The target was a SnoaL-like domain-containing protein: MADLHDLVHRYLELWNTADPQVRAELADALFATGGGLTDPLVDVTGAAAVSAVVDAVREQFPGHLFRLAGEIDAHHEVARFTWELVPEAGGEPVVVGFDVAEATAEGRLGRVHGFLDKVPA

The starting binder was a nanobody, numbered here sequentially along its chain: QVQLQESGGGLVQPGGSLRLSCAASGFISSIAVSYWVRQAPEKGLEWVSTILVKSGSTYYKDSVKGRFTVSRDNAKNTLYLQMNSLKPEDAAQYYCATILPDGIYYDYRGQGTQVTVSS

The two are predicted to dock like this:
């Protein structure tokens, strides 16, 4: 059975990984073939595409980190969680998102479906 | 909408060189990230190289580091991949891709360009 808490934490670690080579390896280990990310601003499939999106977002928000907000609520092969993009120096989140992650039978991350509850003004 | 066209592939002997080009056309606002992926017949898509357009920073898969160089001509909106010391393992269909600064993904890959390495 997939450990959805581990998968969600590794997914957030991916977003906090600055080195694209390291991040590409993390993404390859995390996502199943056909896995990816769909939210209001992104719809990509495959580890390389997810890693490229992370490159773009991190360059847009230097000095910020992604963190879990609240608990991971998981059952069967799905988990829901809230995350925040926050300045490292402190302060209020600039982005707040709500995601649902799916695990495959092989214990990898499938699709992550997201919504944005807060975006920058 | 952005259109991407790869070119520059071909047949080379091991140790040879090729320069791939990826010309972007259409209504281009800006580009945050450009990258190369490749696909060999019995394999999935493999990340090869990335360039961060704003900083100019470049990154490479370990197996191509020191042999491949990614670069970009901003005036021509063209991405390049200089491939030196080519090995049979590098034979693949090569695709370029771009990401906008606000996270919108464009995946208007052309047909790709084929790189064949044979003795």
């Amino acid at each position: 059975m997939a450990d959805l808490h581990d998968l969600v934490h590794r997914y957030l670690e991916l977003w906090n990984t600055a080195d694209p080579q390291v991040r590409a390896e993390l993404a390859d280990a995390l996502f199943a073939t056909g896995g990816g990310l769909t939210d209001p601003l992104v719809d990509v499939t495959g580890a390389a595409a997810v890693s490229a999106v992370v490159d773009a977002v991190r360059e847009q928000f230097p000095g910020h980190l992604f963190r879990l907000a609240g608990e991971i609520d998981a059952h069967h092969e799905v988990a829901r969680f809230t995350w925040e993009l926050v300045p490292e120096a402190g302060g209020e989140p600039v982005v707040v998102g709500f995601d649902v992650a799916e695990a495959t039978a092989e214990g990898r991350l499938g699709r992550v479906h997201g919504f944005l509850d807060k975006v920058p003004a | 909408q952005v259109q991407l066209q790869e070119s520059g592939g071909g047949l080379v002997q091991p140790g040879g060189s090729l320069r791939l080009s990826c010309a972007a056309s259409g209504f281009i606002s800006s580009i945050a990230v450009s990258y190369w992926v490749r696909q060999a017949p019995e394999k999935g898509l493999e990340w090869v190289s990335t360039i961060l357009v704003k900083s100019g920073s470049t990154y490479y898969k370990d197996s191509v580091k020191g042999r491949f160089t990614v670069s970009r001509d901003n005036a021509k909106n063209t991405l390049y991949l200089q491939m030196n010391s080519l090995k049979p393992e590098d034979a693949a269909q090569y695709y370029c891709a771009t990401i906008l600064p606000d996270g919108i993904y464009y995946d208007y890959r052309g047909q790709g360009t084929q790189v064949t390495v044979s003795s």

The site spanned two helical stretches of the target, P20 to D28 and A48 to Q60, and the loop and strand from P40 to T45. At the outset, binder Y35 and I99 lay against target A52, V33 against A56, and L52 against D55 and E59. Binder W47 and Y59 covered the patch around target P20, Q21 and A24, while D62 and K65 hydrogen-bonded to Q21. All structures and outcomes described here were computed, and none came from an assay. Each step made one or two swaps in the template, meaning the best design so far.

The first step was L52H, in CDR2, and the predicted verdict was an impaired binder. Leucine had rested against target D55 and E59. Histidine can hydrogen-bond to such acidic residues, but the variant could not be placed reliably on the target, so no new contacts explained the loss. Leucine stayed.

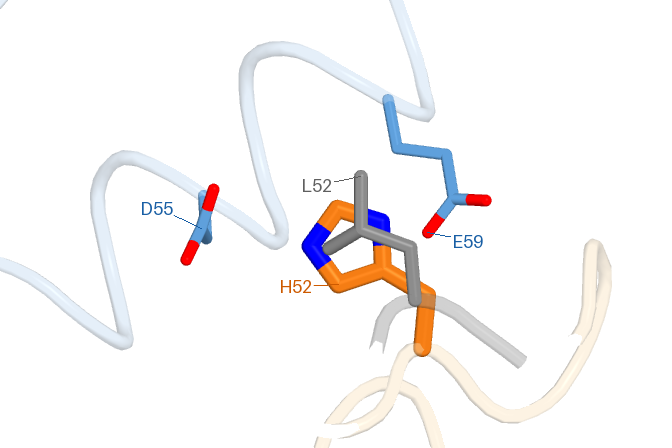
L52H is shown with the old side chain in gray, the new one in orange, and target D55 and E59 in blue. Dashes in these pictures mark polar contacts in a single prediction; some don't hold up in repeat predictions, and the text doesn't count them.

Modelling suggested that Y105F, in CDR3, greatly hindered recognition of the target. The tyrosine had only grazed target L41, D43 and V44, yet removing its hydroxyl left the binding mode uncertain. The hydroxyl may have mattered more than those light contacts implied, and the swap was dropped.

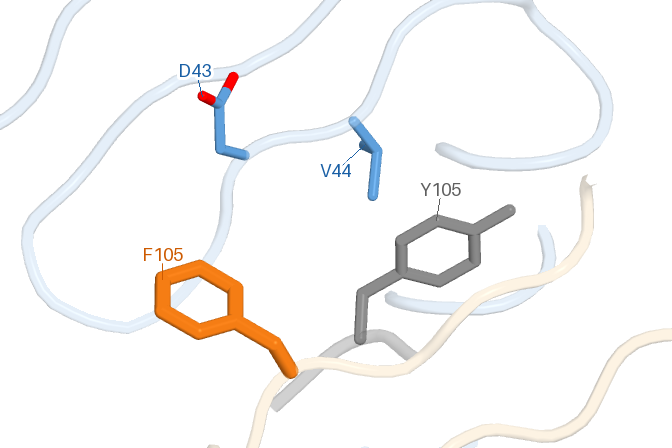
Y105F is overlaid on the template's pose, beside target D43 and V44.

V33I, in CDR1, was predicted to leave the nanobody binding far less tightly. Valine had touched target A56, and isoleucine gave no dependable complex. Perhaps there was no room for another carbon so close to the helix. The template kept valine.

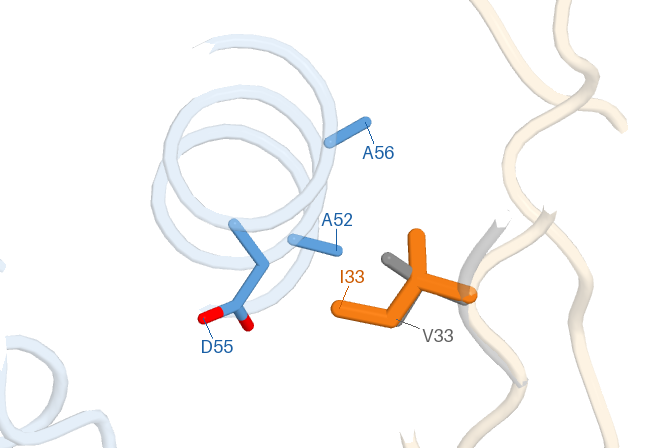
V33I is overlaid on the template's pose, with target A52, D55 and A56.

With G103S, in CDR3, the modelled interaction lost strength against the template. Glycine had scarcely reached target L41, and the serine variant had no clear placement, so contacts explained little. Glycine allows backbone angles that other residues disfavor, which the loop may have needed. It was retained.

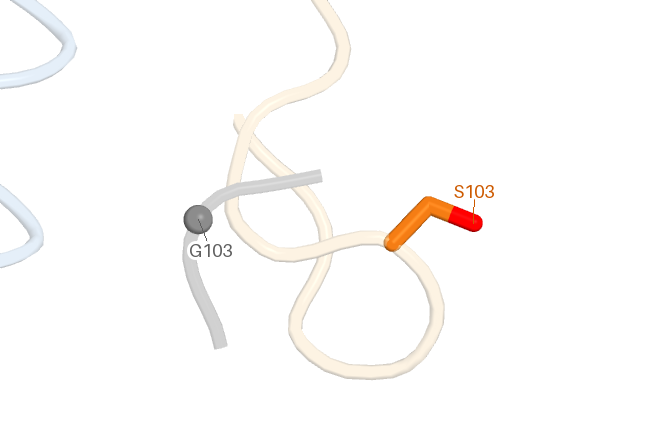
G103S is overlaid on the template's pose, with no target residue near enough to draw.

As for I99Y, also in CDR3, the computed binding was much looser. Isoleucine had sat against target A52, whereas the tyrosine variant found no convincing fit. A long aromatic side chain was plausibly too bulky for this spot, and the starting design remained the template.

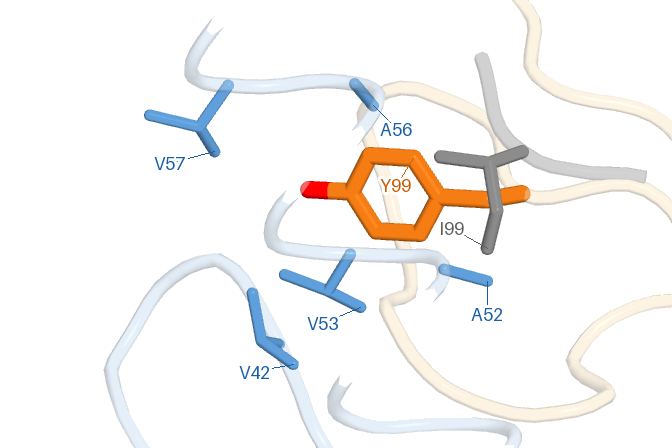
I99Y is overlaid on the template's pose, among target V42, A52, V53, A56 and V57.

Given T50K, in CDR2, the variant was expected to surpass the template by a wide margin. Threonine had only brushed target D55. The longer, positively charged lysine formed a salt bridge with it, hydrogen-bonded to the backbone of target P20 and lay against both residues. Elsewhere, binder V33 gained contact with target A52, and the backbone of binder Y60 bonded to target Q21. Lysine seemed to anchor the nanobody by linking the two helical stretches, and this variant became the template.

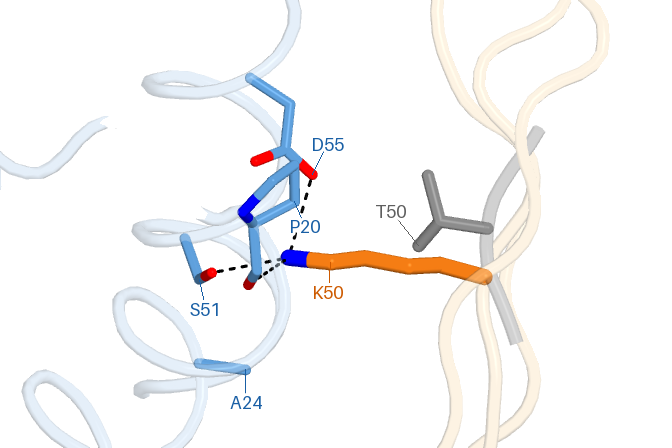
T50K is shown with target P20, A24, S51 and D55.

The next step paired Y105W with D107F in CDR3, and the predicted verdict was a severely impaired binder. In the new template, Y105 made backbone-to-backbone hydrogen bonds with target L41 and D43, nestled against V42, V53, A56 and V57, and hydrogen-bonded to Q60. Binder D107 lay against target V44 and A49. The variant could not be positioned with confidence. Either larger side chain might have crowded the interface, but their effects could not be separated, and neither was kept.

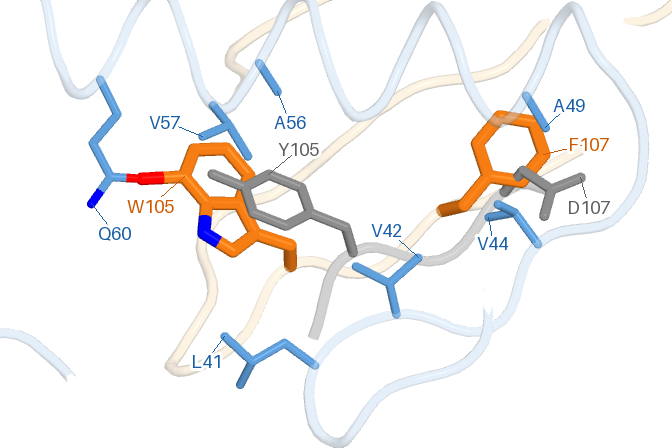
Y105W and D107F are shown with target L41, V42, V44, A49, A56, V57 and Q60.

The model suggested that Y35V, in CDR1, sharply hindered recognition. Tyrosine had covered target A48 and A52, and with valine no reliable arrangement emerged. Alanines leave a flat helical surface on which a ring can rest, and valine was probably too short to reach it. Tyrosine stayed.

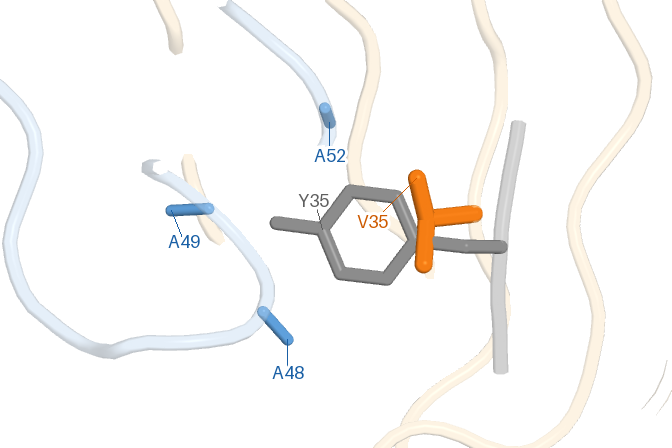
Y35V is shown facing target A48, A49 and A52.

L52H was then tried on the template carrying K50, and was predicted to leave the nanobody binding more tightly. Where leucine had merely touched target D55 and E59, histidine hydrogen-bonded to both and also reached P20. The same swap had been unfavorable in the starting design, which differed only at position 50, so lysine may have held CDR2 where histidine could meet its partners. H52 joined the template.

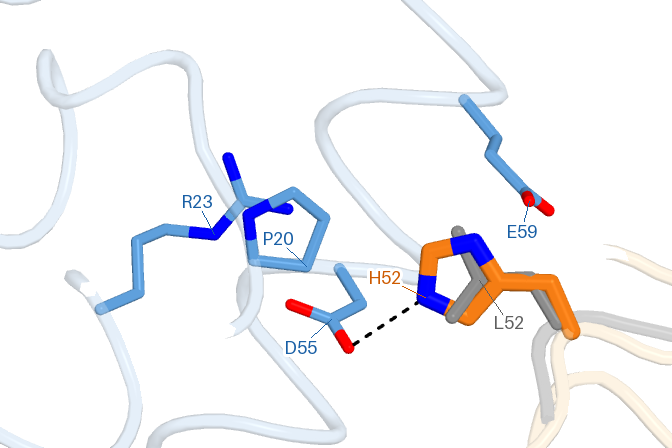
L52H is shown with target P20, R23, D55 and E59.

With V33I and Y105L together, the computed interaction lost much of the template's strength. Binder V33 had contacted target A52 and A56, while Y105 had spanned the strand and helix. No trustworthy complex replaced that arrangement. Leucine lacked tyrosine's ring and hydroxyl, but V33I had already fared badly alone, so the loss could not be assigned to Y105L. Both were discarded.

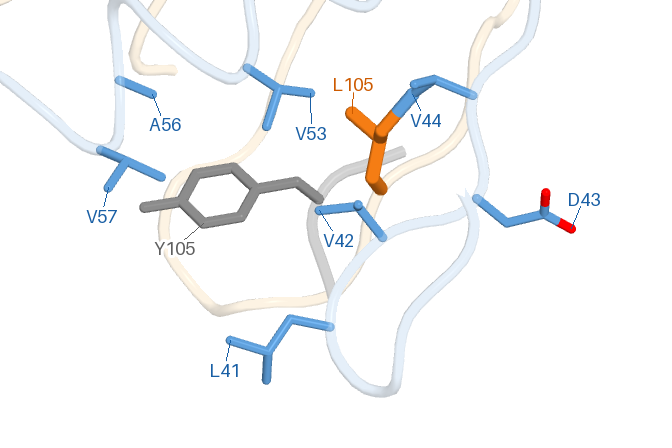
Y105L is shown among target L41 to V44, V53, A56 and V57.

As for H52E in CDR2 combined with Y106H in CDR3, the predicted binding was far looser. H52 had bonded to target D55 and E59, and Y106 had leaned on target D43. The variant's placement was unresolved. Repulsion between glutamate and the acidic helix was a likely cause, although the swap at 106 could also have contributed. The template was unchanged.

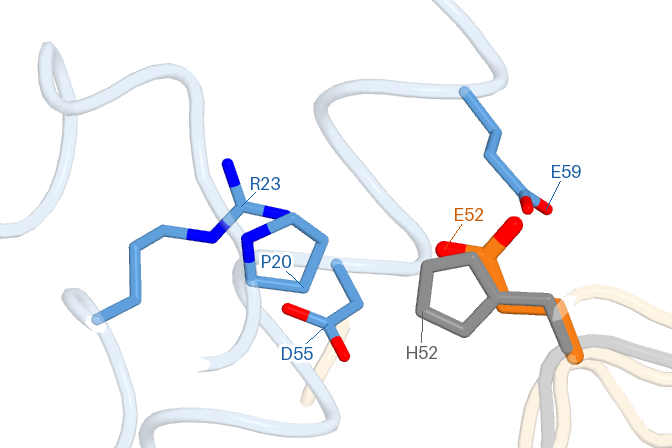
H52E is overlaid on the template's pose, near target P20, R23, D55 and E59.

Given I104V, in CDR3, the variant was expected to roughly equal the template. Valine preserved isoleucine's contact with target L41 and added one with V42, without a clear benefit. Isoleucine's extra carbon appeared dispensable, but the swap was not adopted at this step.

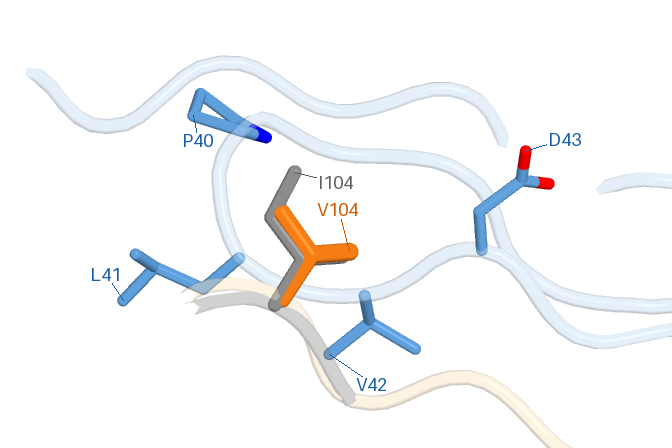
I104V is shown beside target P40, L41, V42 and D43.

For I104L, at the same position, the predicted verdict was an impaired binder. Leucine touched target L41 just as isoleucine had, so the contacts did not explain the difference. Isoleucine and valine both branch at the beta carbon and favor an extended backbone, which may have helped neighboring Y105 pair with the target strand. Leucine branches farther out, and it was set aside.

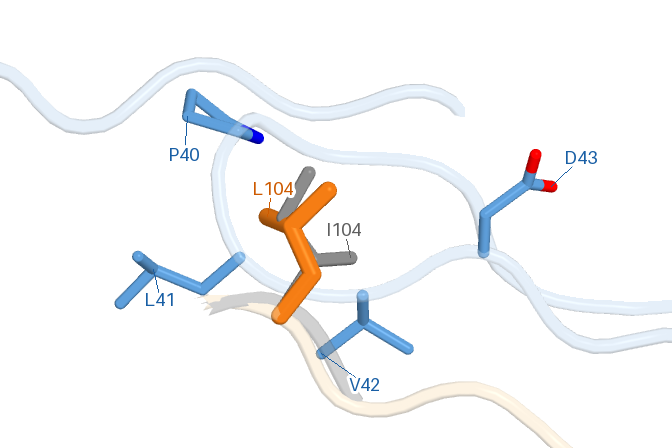
I104L is shown beside target P40, L41, V42 and D43.

Modelling suggested that D107L strongly hindered recognition. Aspartate had lain against target V44 and A49, nonpolar neighbors that might seem to suit leucine, yet the variant had no well-defined binding mode. The carboxylate may have served a polar role or supported the shape of CDR3. D107 was retained.

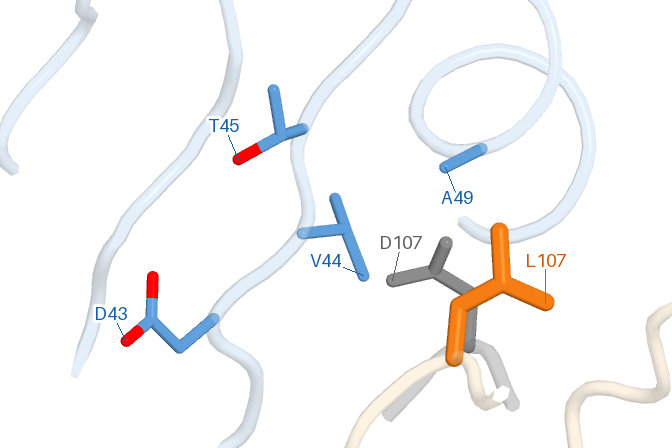
D107L is shown with target D43, V44, T45 and A49.

Together, I99L and I104V were predicted to leave the nanobody binding more tightly. L99 kept isoleucine's contacts with target A52 and V53, and V104 again reached V42 as well as L41. Farther away, binder W47 gained a backbone hydrogen bond to target D28 and K50 bonded to target S51, while Y105 lost its contact with target V57 and its bond to Q60. Since I104V alone had been about neutral on this template, the gain probably came from I99L or from the pairing. Both were carried forward.

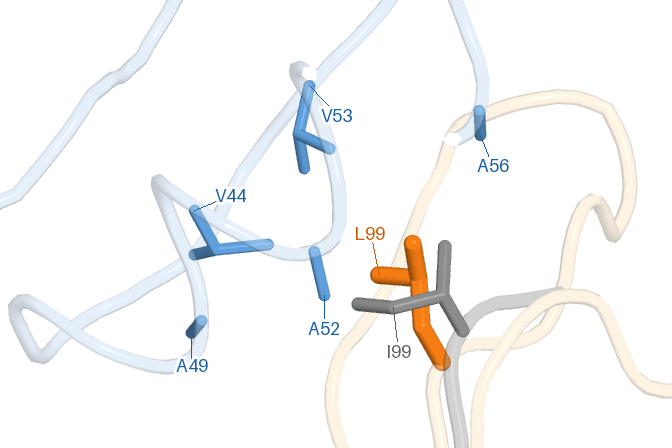
I99L is shown with target V44, A49, A52, V53 and A56.

With P101S, in CDR3, the modelled interaction gained strength over the template. Neither proline nor serine made a lasting contact with the target. However, binder Y105 recovered its hydrogen bond to target Q60, and D107 gained one to the backbone of target T45. Removing proline's rigid ring may have let the loop settle more favorably, and the swap was kept.

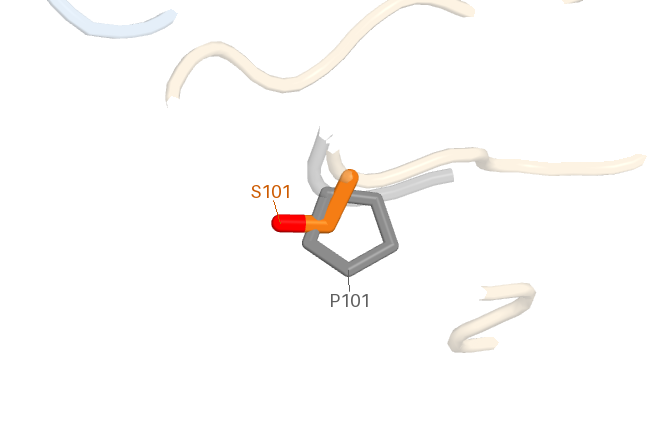
P101S is shown with no target residue near enough to draw.

The best design overall carried T50K, L52H, I99L, P101S and I104V, and was predicted to bind far better than the start, through a confidently modelled interface: QVQLQESGGGLVQPGGSLRLSCAASGFISSIAVSYWVRQAPEKGLEWVSKIHVKSGSTYYKDSVKGRFTVSRDNAKNTLYLQMNSLKPEDAAQYYCATLLSDGVYYDYRGQGTQVTVSS

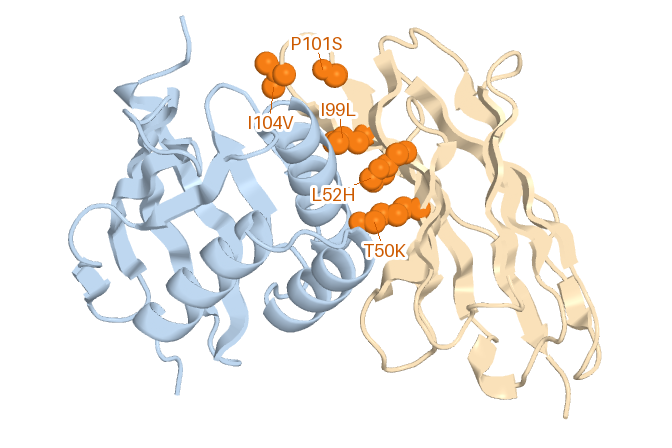
The final complex is shown with the target in pale blue, the binder in pale orange, and the side chains that differ from the start as orange spheres.

Taken together, the predictions favored a binder that met the target's acidic helix with positive charge and hydrogen-bond donors. Lysine at binder position 50 paired with target D55 and, once it was present, histidine at 52 engaged D55 and E59. Against the small nonpolar residues of that helix, they favored closely fitted side chains: valine at 33, tyrosine at 35 and leucine at 99. The framework held the other helical stretch, with W47 against target Q21, A24 and E25, K61 in a salt bridge with E25, and Y60, D62 and K65 bonded to Q21.

Along the target's loop and strand, the predictions favored a beta-branched residue at binder position 104, tyrosine with its hydroxyl at 105 and aspartate at 107, supported by serine in place of proline at 101. They disfavored extra bulk at 33 or 99, a short side chain at 35, serine at 103, and leucine at 104 or 107. Every variant that replaced Y105 fared much worse. An acid at 52 also looked best avoided, although it was tried only alongside another swap.